Shaping a Nanobody Interface for an AraC Family Regulator

A site that mixes hydrophobic side chains, exposed backbone and charges of both signs asks a binder to replace water in several different ways at once. The target here, an AraC family transcriptional regulator from Pseudomonadota (possibly a single domain of it), presented such a site across its helices, strands and loops. Nothing here was measured; all structures and outcomes were computed.

Target sequence: MIPGGRCAVLRVVGNTDNLEPAALYLYRDWLPASGEEVRDFPLYCQRLAFLPEVPEHEAIAELFLPLK

Starting nanobody: QVQLVESGGGVVQPGRSLRLSCAASGSTSTIYSMGWYRQAPGKQRELVASIIVITGSTNYADSVKGRFTISRDNSKNTMYLQMNSLKPEDTAVYYCYALAVVVPDGDDDPDPEYWGQGTQVTVSS

Co-folded model of the target and the binder:
Amino acid sequence: MIPGGRCAVLRVVGNTDNLEPAALYLYRDWLPASGEEVRDFPLYCQRLAFLPEVPEHEAIAELFLPLK
Amino acid sequence: QVQLVESGGGVVQPGRSLRLSCAASGSTSTIYSMGWYRQAPGKQRELVASIIVITGSTNYADSVKGRFTISRDNSKNTMYLQMNSLKPEDTAVYYCYALAVVVPDGDDDPDPEYWGQGTQVTVSS
Repeated sequence: MIPGGRCAVLRVVGNTDNLEPAALYLYRDWLPASGEEVRDFPLYCQRLAFLPEVPEHEAIAELFLPLK
Repeated sequence: QVQLVESGGGVVQPGRSLRLSCAASGSTSTIYSMGWYRQAPGKQRELVASIIVITGSTNYADSVKGRFTISRDNSKNTMYLQMNSLKPEDTAVYYCYALAVVVPDGDDDPDPEYWGQGTQVTVSS
């Protein structure tokens, strides 16, 4: 179940290998500059478009970082 | 708010080169990645190239690998697509796009994607 509340959302395009750098970016670069504070719930991912409907390089996922 | 403006399109002969530019303005510090899509008449829009701003990591469609190079000038918030060895099948409207982090405050927040108006590239003898 997805927890309620605010999240930072980042859309990631391409191979699933792109998800880790995006997650690191949210925690290491975006969050410190944002003034936000994370909830005690891990970052999660939802896939929006993927094989076979689209080629892998056009796949779309979104990362959600729960915020207080 | 991020605004994107493309330039550099035109008509060229096969085998020639063009360089597209995409200037970003507004809240550019929130941009995570930028890239180019293209759409030819009667075809679906396809990803051409993308670049992750902070790492410089690039991704290319197979059809353009070795011919196109995406790059970014950090000091100008401008992305470039160098298109070499152009072929008639590269004819399309090329769109700049950007992905940024958003924090929705309700159901009416915009998509994290930003798009330019497009620039026409025509490769014809």

Residues are numbered sequentially along each chain, not by an antibody scheme. In the starting model, the binder's CDR3 ran along a target strand, with a backbone hydrogen bond from binder V102 to target V9, while CDR1 and CDR2 met a helical surface. Each trial mutated the template, meaning the best binder so far, and only improvements were carried forward.

Trial 1. S29→T/I31→L altered two CDR1 residues that only grazed target Y25. The predicted effect on binding was a wash, and the template stayed. Both new side chains remained at the fringe of Y25, probably too peripheral for such conservative changes to matter.

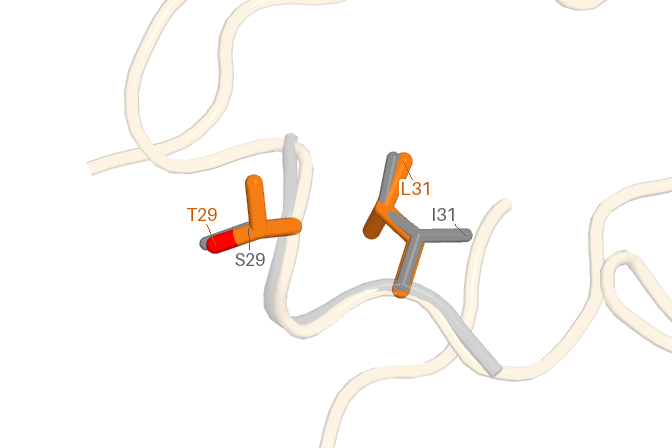
Binder mutations S29→T and I31→L, with old side chains gray and new ones orange; target residues, blue in other close-ups, are too distant to appear. Throughout, dashed lines are the polar contacts of just the one model drawn; the text counts only contacts that most of the models share.

Trial 2. I54→L/L99→N changed a CDR2 residue resting on target Y25 and D29 and a CDR3 residue lying against target R11 and V13. For this variant, the predicted strength of binding persisted, and neither mutation was kept. L54 only brushed its two partners, while N99 retained R11 alone, suggesting that some of this packing was dispensable.

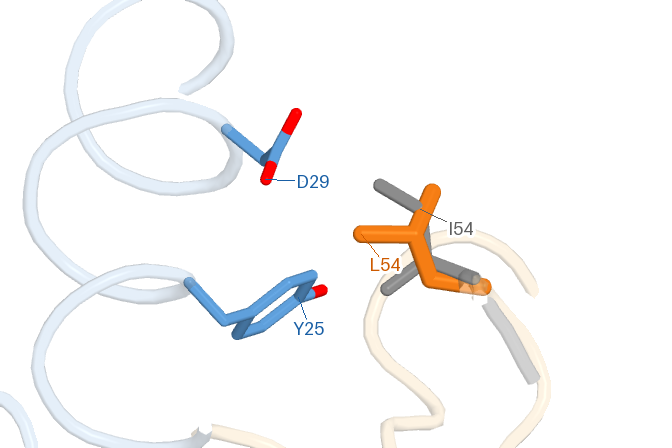
Binder I54→L beside target Y25 and D29.

Trial 3. V103→I enlarged a CDR3 side chain nestled among target A8, W30 and L67. The substitution was neutral with respect to predicted affinity and was set aside. Isoleucine kept those contacts and also reached target E36. There appeared to be room for the extra carbon, but little to gain from placing it near an acidic residue.

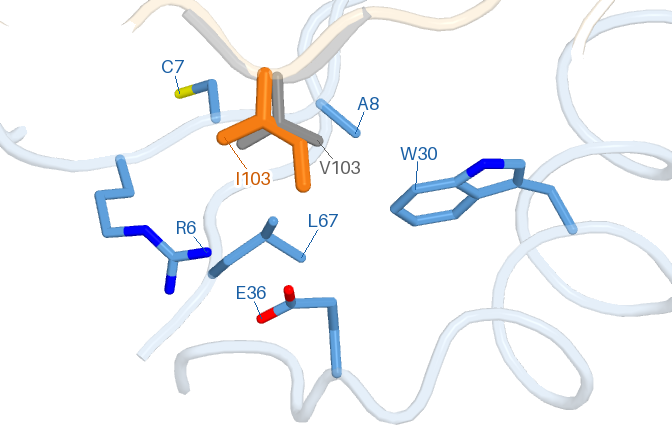
Binder V103→I among target A8, W30, E36 and L67.

Trial 4. S29→R put a long, positive side chain where serine had skimmed target Y25. The computed result was another wash, leaving the template unchanged. Arginine engaged Y25 no more closely, and binder I54 lost its packing against target D29. Like threonine before it, arginine apparently found no useful partner here.

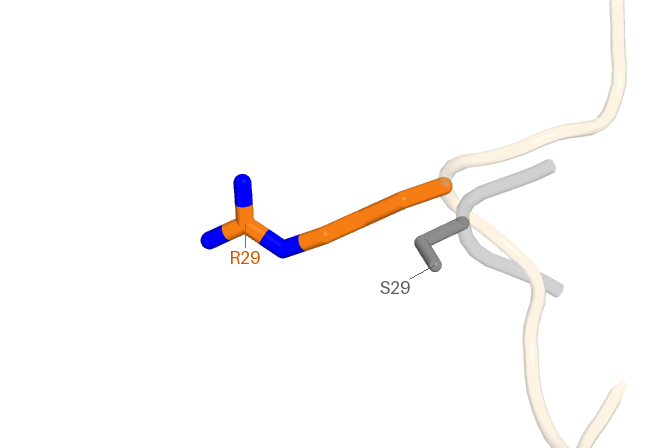
Binder S29→R, with no target residue near enough to be drawn.

Trial 5. Y32→G/V103→R removed a CDR1 tyrosine that lay against target L10, A22 and Y25 and hydrogen-bonded to the A22 backbone, and replaced the valine touching target A8, W30 and L67. Predicted binding strength shrank sharply, and the variant was discarded. The binder could no longer be placed reliably, so no new contacts could be read. Losing the ring and forcing a charge into a hydrophobic patch were both plausible causes.

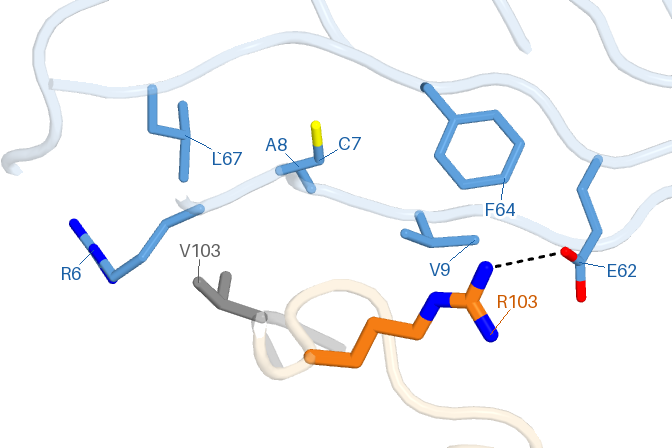
Binder V103→R with nearby target residues, including A8, E62, F64 and L67.

Trial 6. I54→L/A100→V changed the isoleucine on target Y25 and D29, together with a CDR3 alanine at the edge of target V9 and L10. The pair enhanced predicted affinity and entered the template. L54 touched its partners more lightly than isoleucine had, and V100 remained marginal, so the contacts did not explain the gain. Valine's preference for an extended backbone might have steadied CDR3, but neither mutation was tested alone.

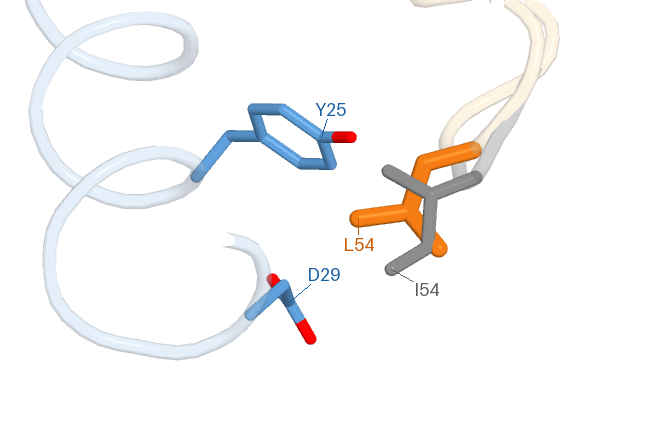
Binder I54→L with target Y25 and D29.

Trial 7. V100→I/P112→W enlarged the valine bordering target V9 and L10 and replaced a CDR3 proline that leaned on target R11. The prediction was impaired binding, and both were dropped. I100 stayed peripheral, while W112 lay against target V9 instead of R11. Losing proline's contact or its backbone rigidity may have been costly, although isoleucine could also have contributed.

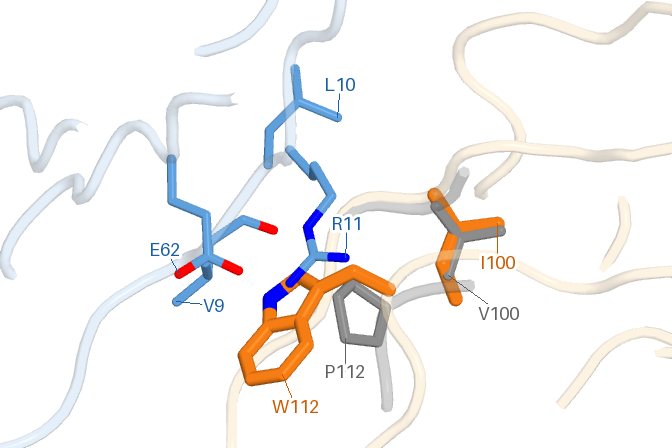
Binder V100→I and P112→W near target V9, L10, R11 and E62.

Trial 8. L99→N, now alone, made polar a side chain that in this template rested on target R11. The modelled strength of binding held, and leucine was retained. Asparagine made only glancing contact with target R11 and V13, which suggested that this template could spare close packing at position 99.

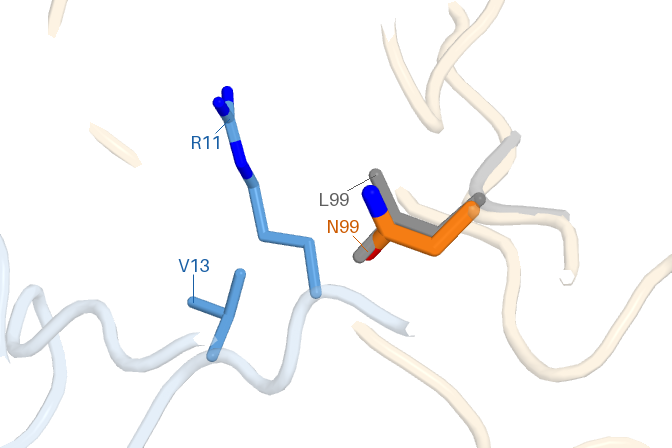
Binder L99→N beside target R11 and V13.

Trial 9. Y32→A/L99→V truncated the tyrosine that engaged target L10, A22 and Y25 and shortened the leucine on target R11. The substitutions greatly reduced predicted affinity and were rejected. A32 still touched L10 and Y25 but lost both the packing and the hydrogen bond at A22, whereas V99 kept R11. New contacts from binder L54, T55 and S57 to target Y25, P21 and N18, respectively, did not compensate. Loss of the tyrosine, shared with trial 5, was a plausible explanation, though it was never isolated.

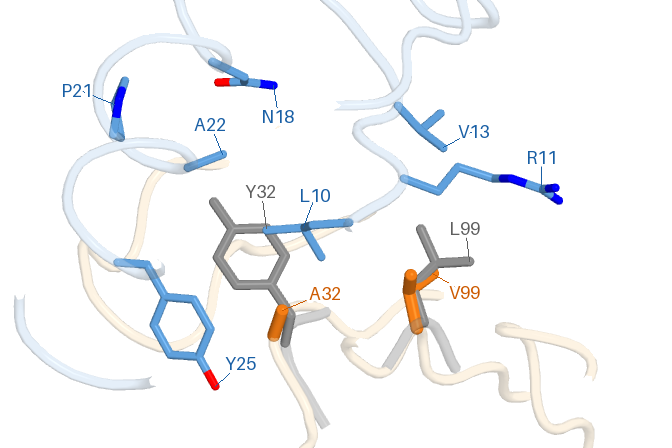
Binder Y32→A and L99→V with target residues including L10, R11, A22 and Y25.

Trial 10. L99→Y/V103→S replaced the leucine on target R11 with an aromatic residue, and the valine against target A8, W30 and L67 with a small polar one. The computed effect was an impairment, so the template stood. Y99 contacted target R11 and V13, but S103 scarcely reached target W30 and E36, and binder P104 shifted from target V9 to R6, C7 and L67. Poorer filling of the hydrophobic patch could account for the loss, but an effect of Y99 could not be excluded.

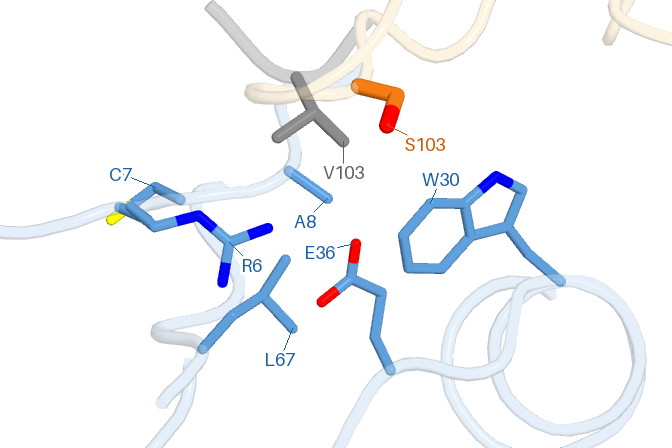
Binder V103→S among target R6, C7, A8, W30, E36 and L67.

Trial 11. P104→R exchanged a CDR3 proline that sat against target V9. For this variant, predicted binding strength grew, and it became the template. R104 kept V9 and added a backbone hydrogen bond with target C7 and a salt bridge with target E62, while binder D105 came against target R6. Unlike proline, arginine has a backbone NH, which may have helped extend the strand pairing. These gains apparently outweighed the nearby positive charge of target R11 and the lost contact between binder V103 and target A8.

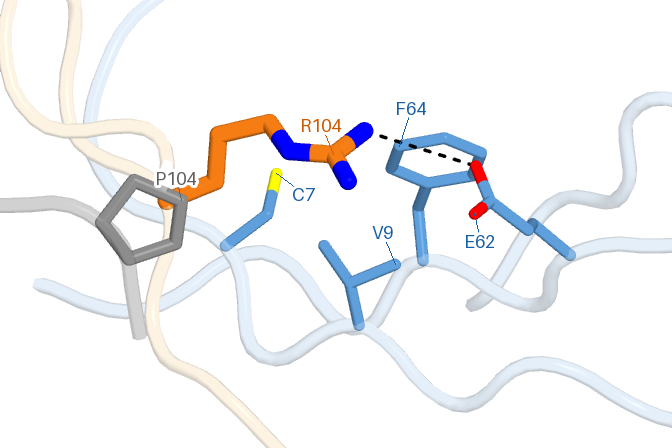
Binder P104→R with target C7, V9, E62 and F64.

Trial 12. V101→L lengthened a CDR3 side chain seated among target L10, L26 and W30. The substitution left predicted affinity about the same and was not adopted. Leucine retained only W30, and binder V103 lost target L67. Keeping a hydrophobic group on the tryptophan may have sufficed, although the contacts alone did not explain the tolerance.

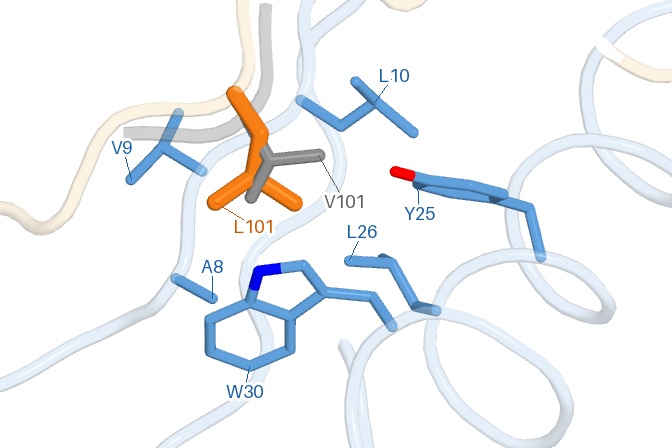
Binder V101→L near target residues including L10, L26 and W30.

Trial 13. N59→D/D111→S changed a CDR2 asparagine that touched target H57 and hydrogen-bonded to its backbone, and a CDR3 aspartate with no stable target contact. The prediction was an improvement, and both joined the template. D59 only grazed H57, S111 remained unengaged, and binder A61 lost its contact with H57, but binder D105 gained a salt bridge with target R6. Moving a negative charge out of the acidic CDR3 may have helped that loop settle, though the two mutations' contributions could not be separated.

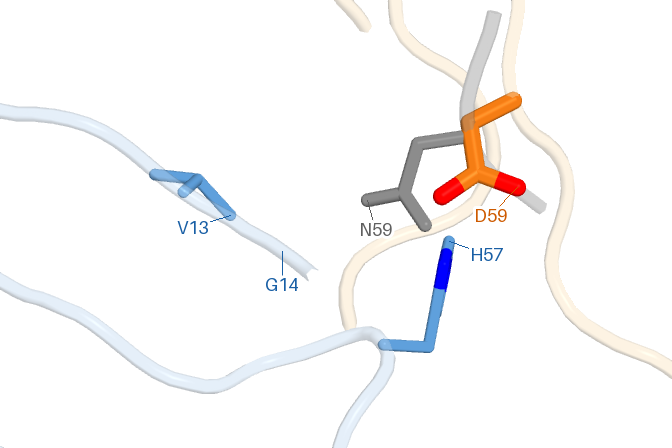
Binder N59→D near target V13, G14 and H57.

Trial 14. V103→I/E113→T enlarged the valine on target W30 and L67 and removed a CDR3 glutamate that formed a salt bridge with target R11. Expected binding strength persisted, and the template was unchanged. I103 added contacts with target R6 and E36, while T113 hardly reached R11. Either the salt bridge contributed little, or the added packing offset its loss.

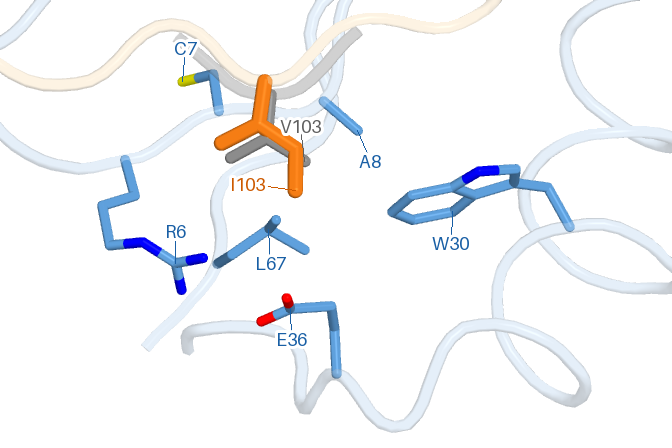
Binder V103→I with target residues including R6, W30, E36 and L67.

Trial 15. L99→N was applied to the current template, where leucine still lay against target R11. The substitution reduced predicted affinity and was discarded. Asparagine again only brushed target R11 and V13, but now binder D105 abandoned target R6 for G5, and binder L47 lost its backbone hydrogen bond to target E58. Binder V101 gained contact with target A8. The more distant losses may explain why a mutation tolerated in trial 8 was costly in this background.

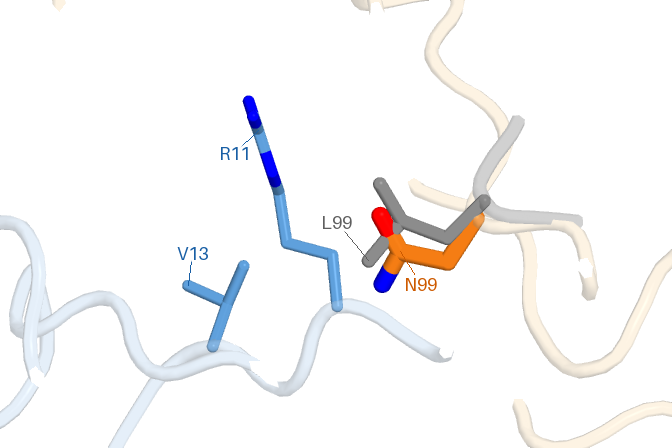
Binder L99→N with target R11 and V13.

Trial 16. V103→I was made alone, at the valine contacting target W30 and L67. The predicted effect was a wash, and valine stayed. Isoleucine kept both partners and added target E36, as in trial 3, suggesting that valine already supplied the useful hydrophobic contact.

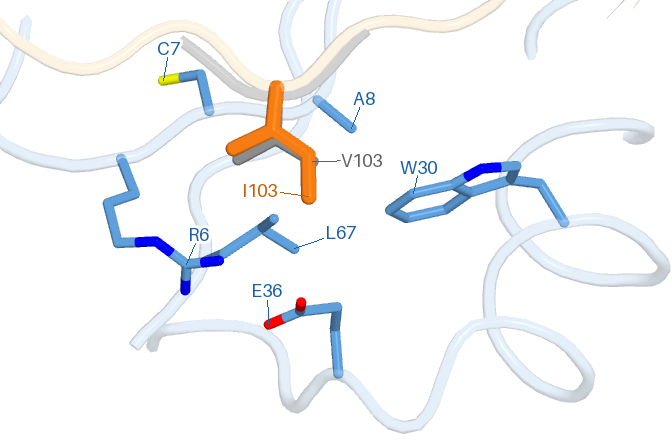
Binder V103→I beside target residues including W30, E36 and L67.

The best design was the template established in trial 13, carrying I54→L/N59→D/A100→V/P104→R/D111→S. Its predicted binding was far better than that of the starting nanobody, and its interface was modelled with confidence.

Final sequence: QVQLVESGGGVVQPGRSLRLSCAASGSTSTIYSMGWYRQAPGKQRELVASIIVLTGSTDYADSVKGRFTISRDNSKNTMYLQMNSLKPEDTAVYYCYALVVVVRDGDDDPSPEYWGQGTQVTVSS

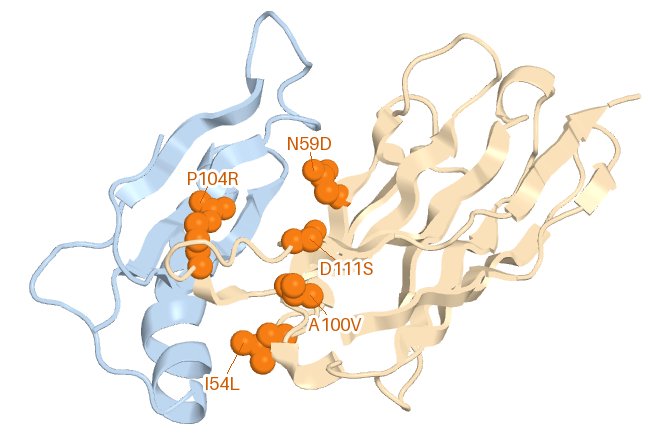
The final complex, with the target pale blue, the binder pale orange and side chains that differ from the start as orange spheres.

The predictions favored a binder whose CDR3 paired with the target strand, through backbone hydrogen bonds from binder V102 to target V9 and from binder R104 to target C7. Arginine outperformed proline at 104, although its salt bridge with target E62 was not seen in the final model. Beside this pairing, aliphatic side chains suited the patch around target W30: valine or leucine at binder position 101, and valine or isoleucine at 103. Binder Y32 covered target L10, A22 and Y25 and hydrogen-bonded to the A22 backbone, with binder L54 also resting on Y25.

Around that core, the favored design met target R6 with binder D105, and target R11 with binder L99, P112 and E113, while framework L47 held target H57 and E58. Leucine was the safer choice at 99, since tolerance of asparagine depended on the template. The pairs I54→L/A100→V and N59→D/D111→S were favored as pairs, and the changes tried at binder positions 29 and 31 offered nothing. The predictions disfavored variants that stripped the ring from Y32, put a polar or charged residue at 103, or added bulk at 100 and 112 together, with the caution that each of these lessons came from paired mutations.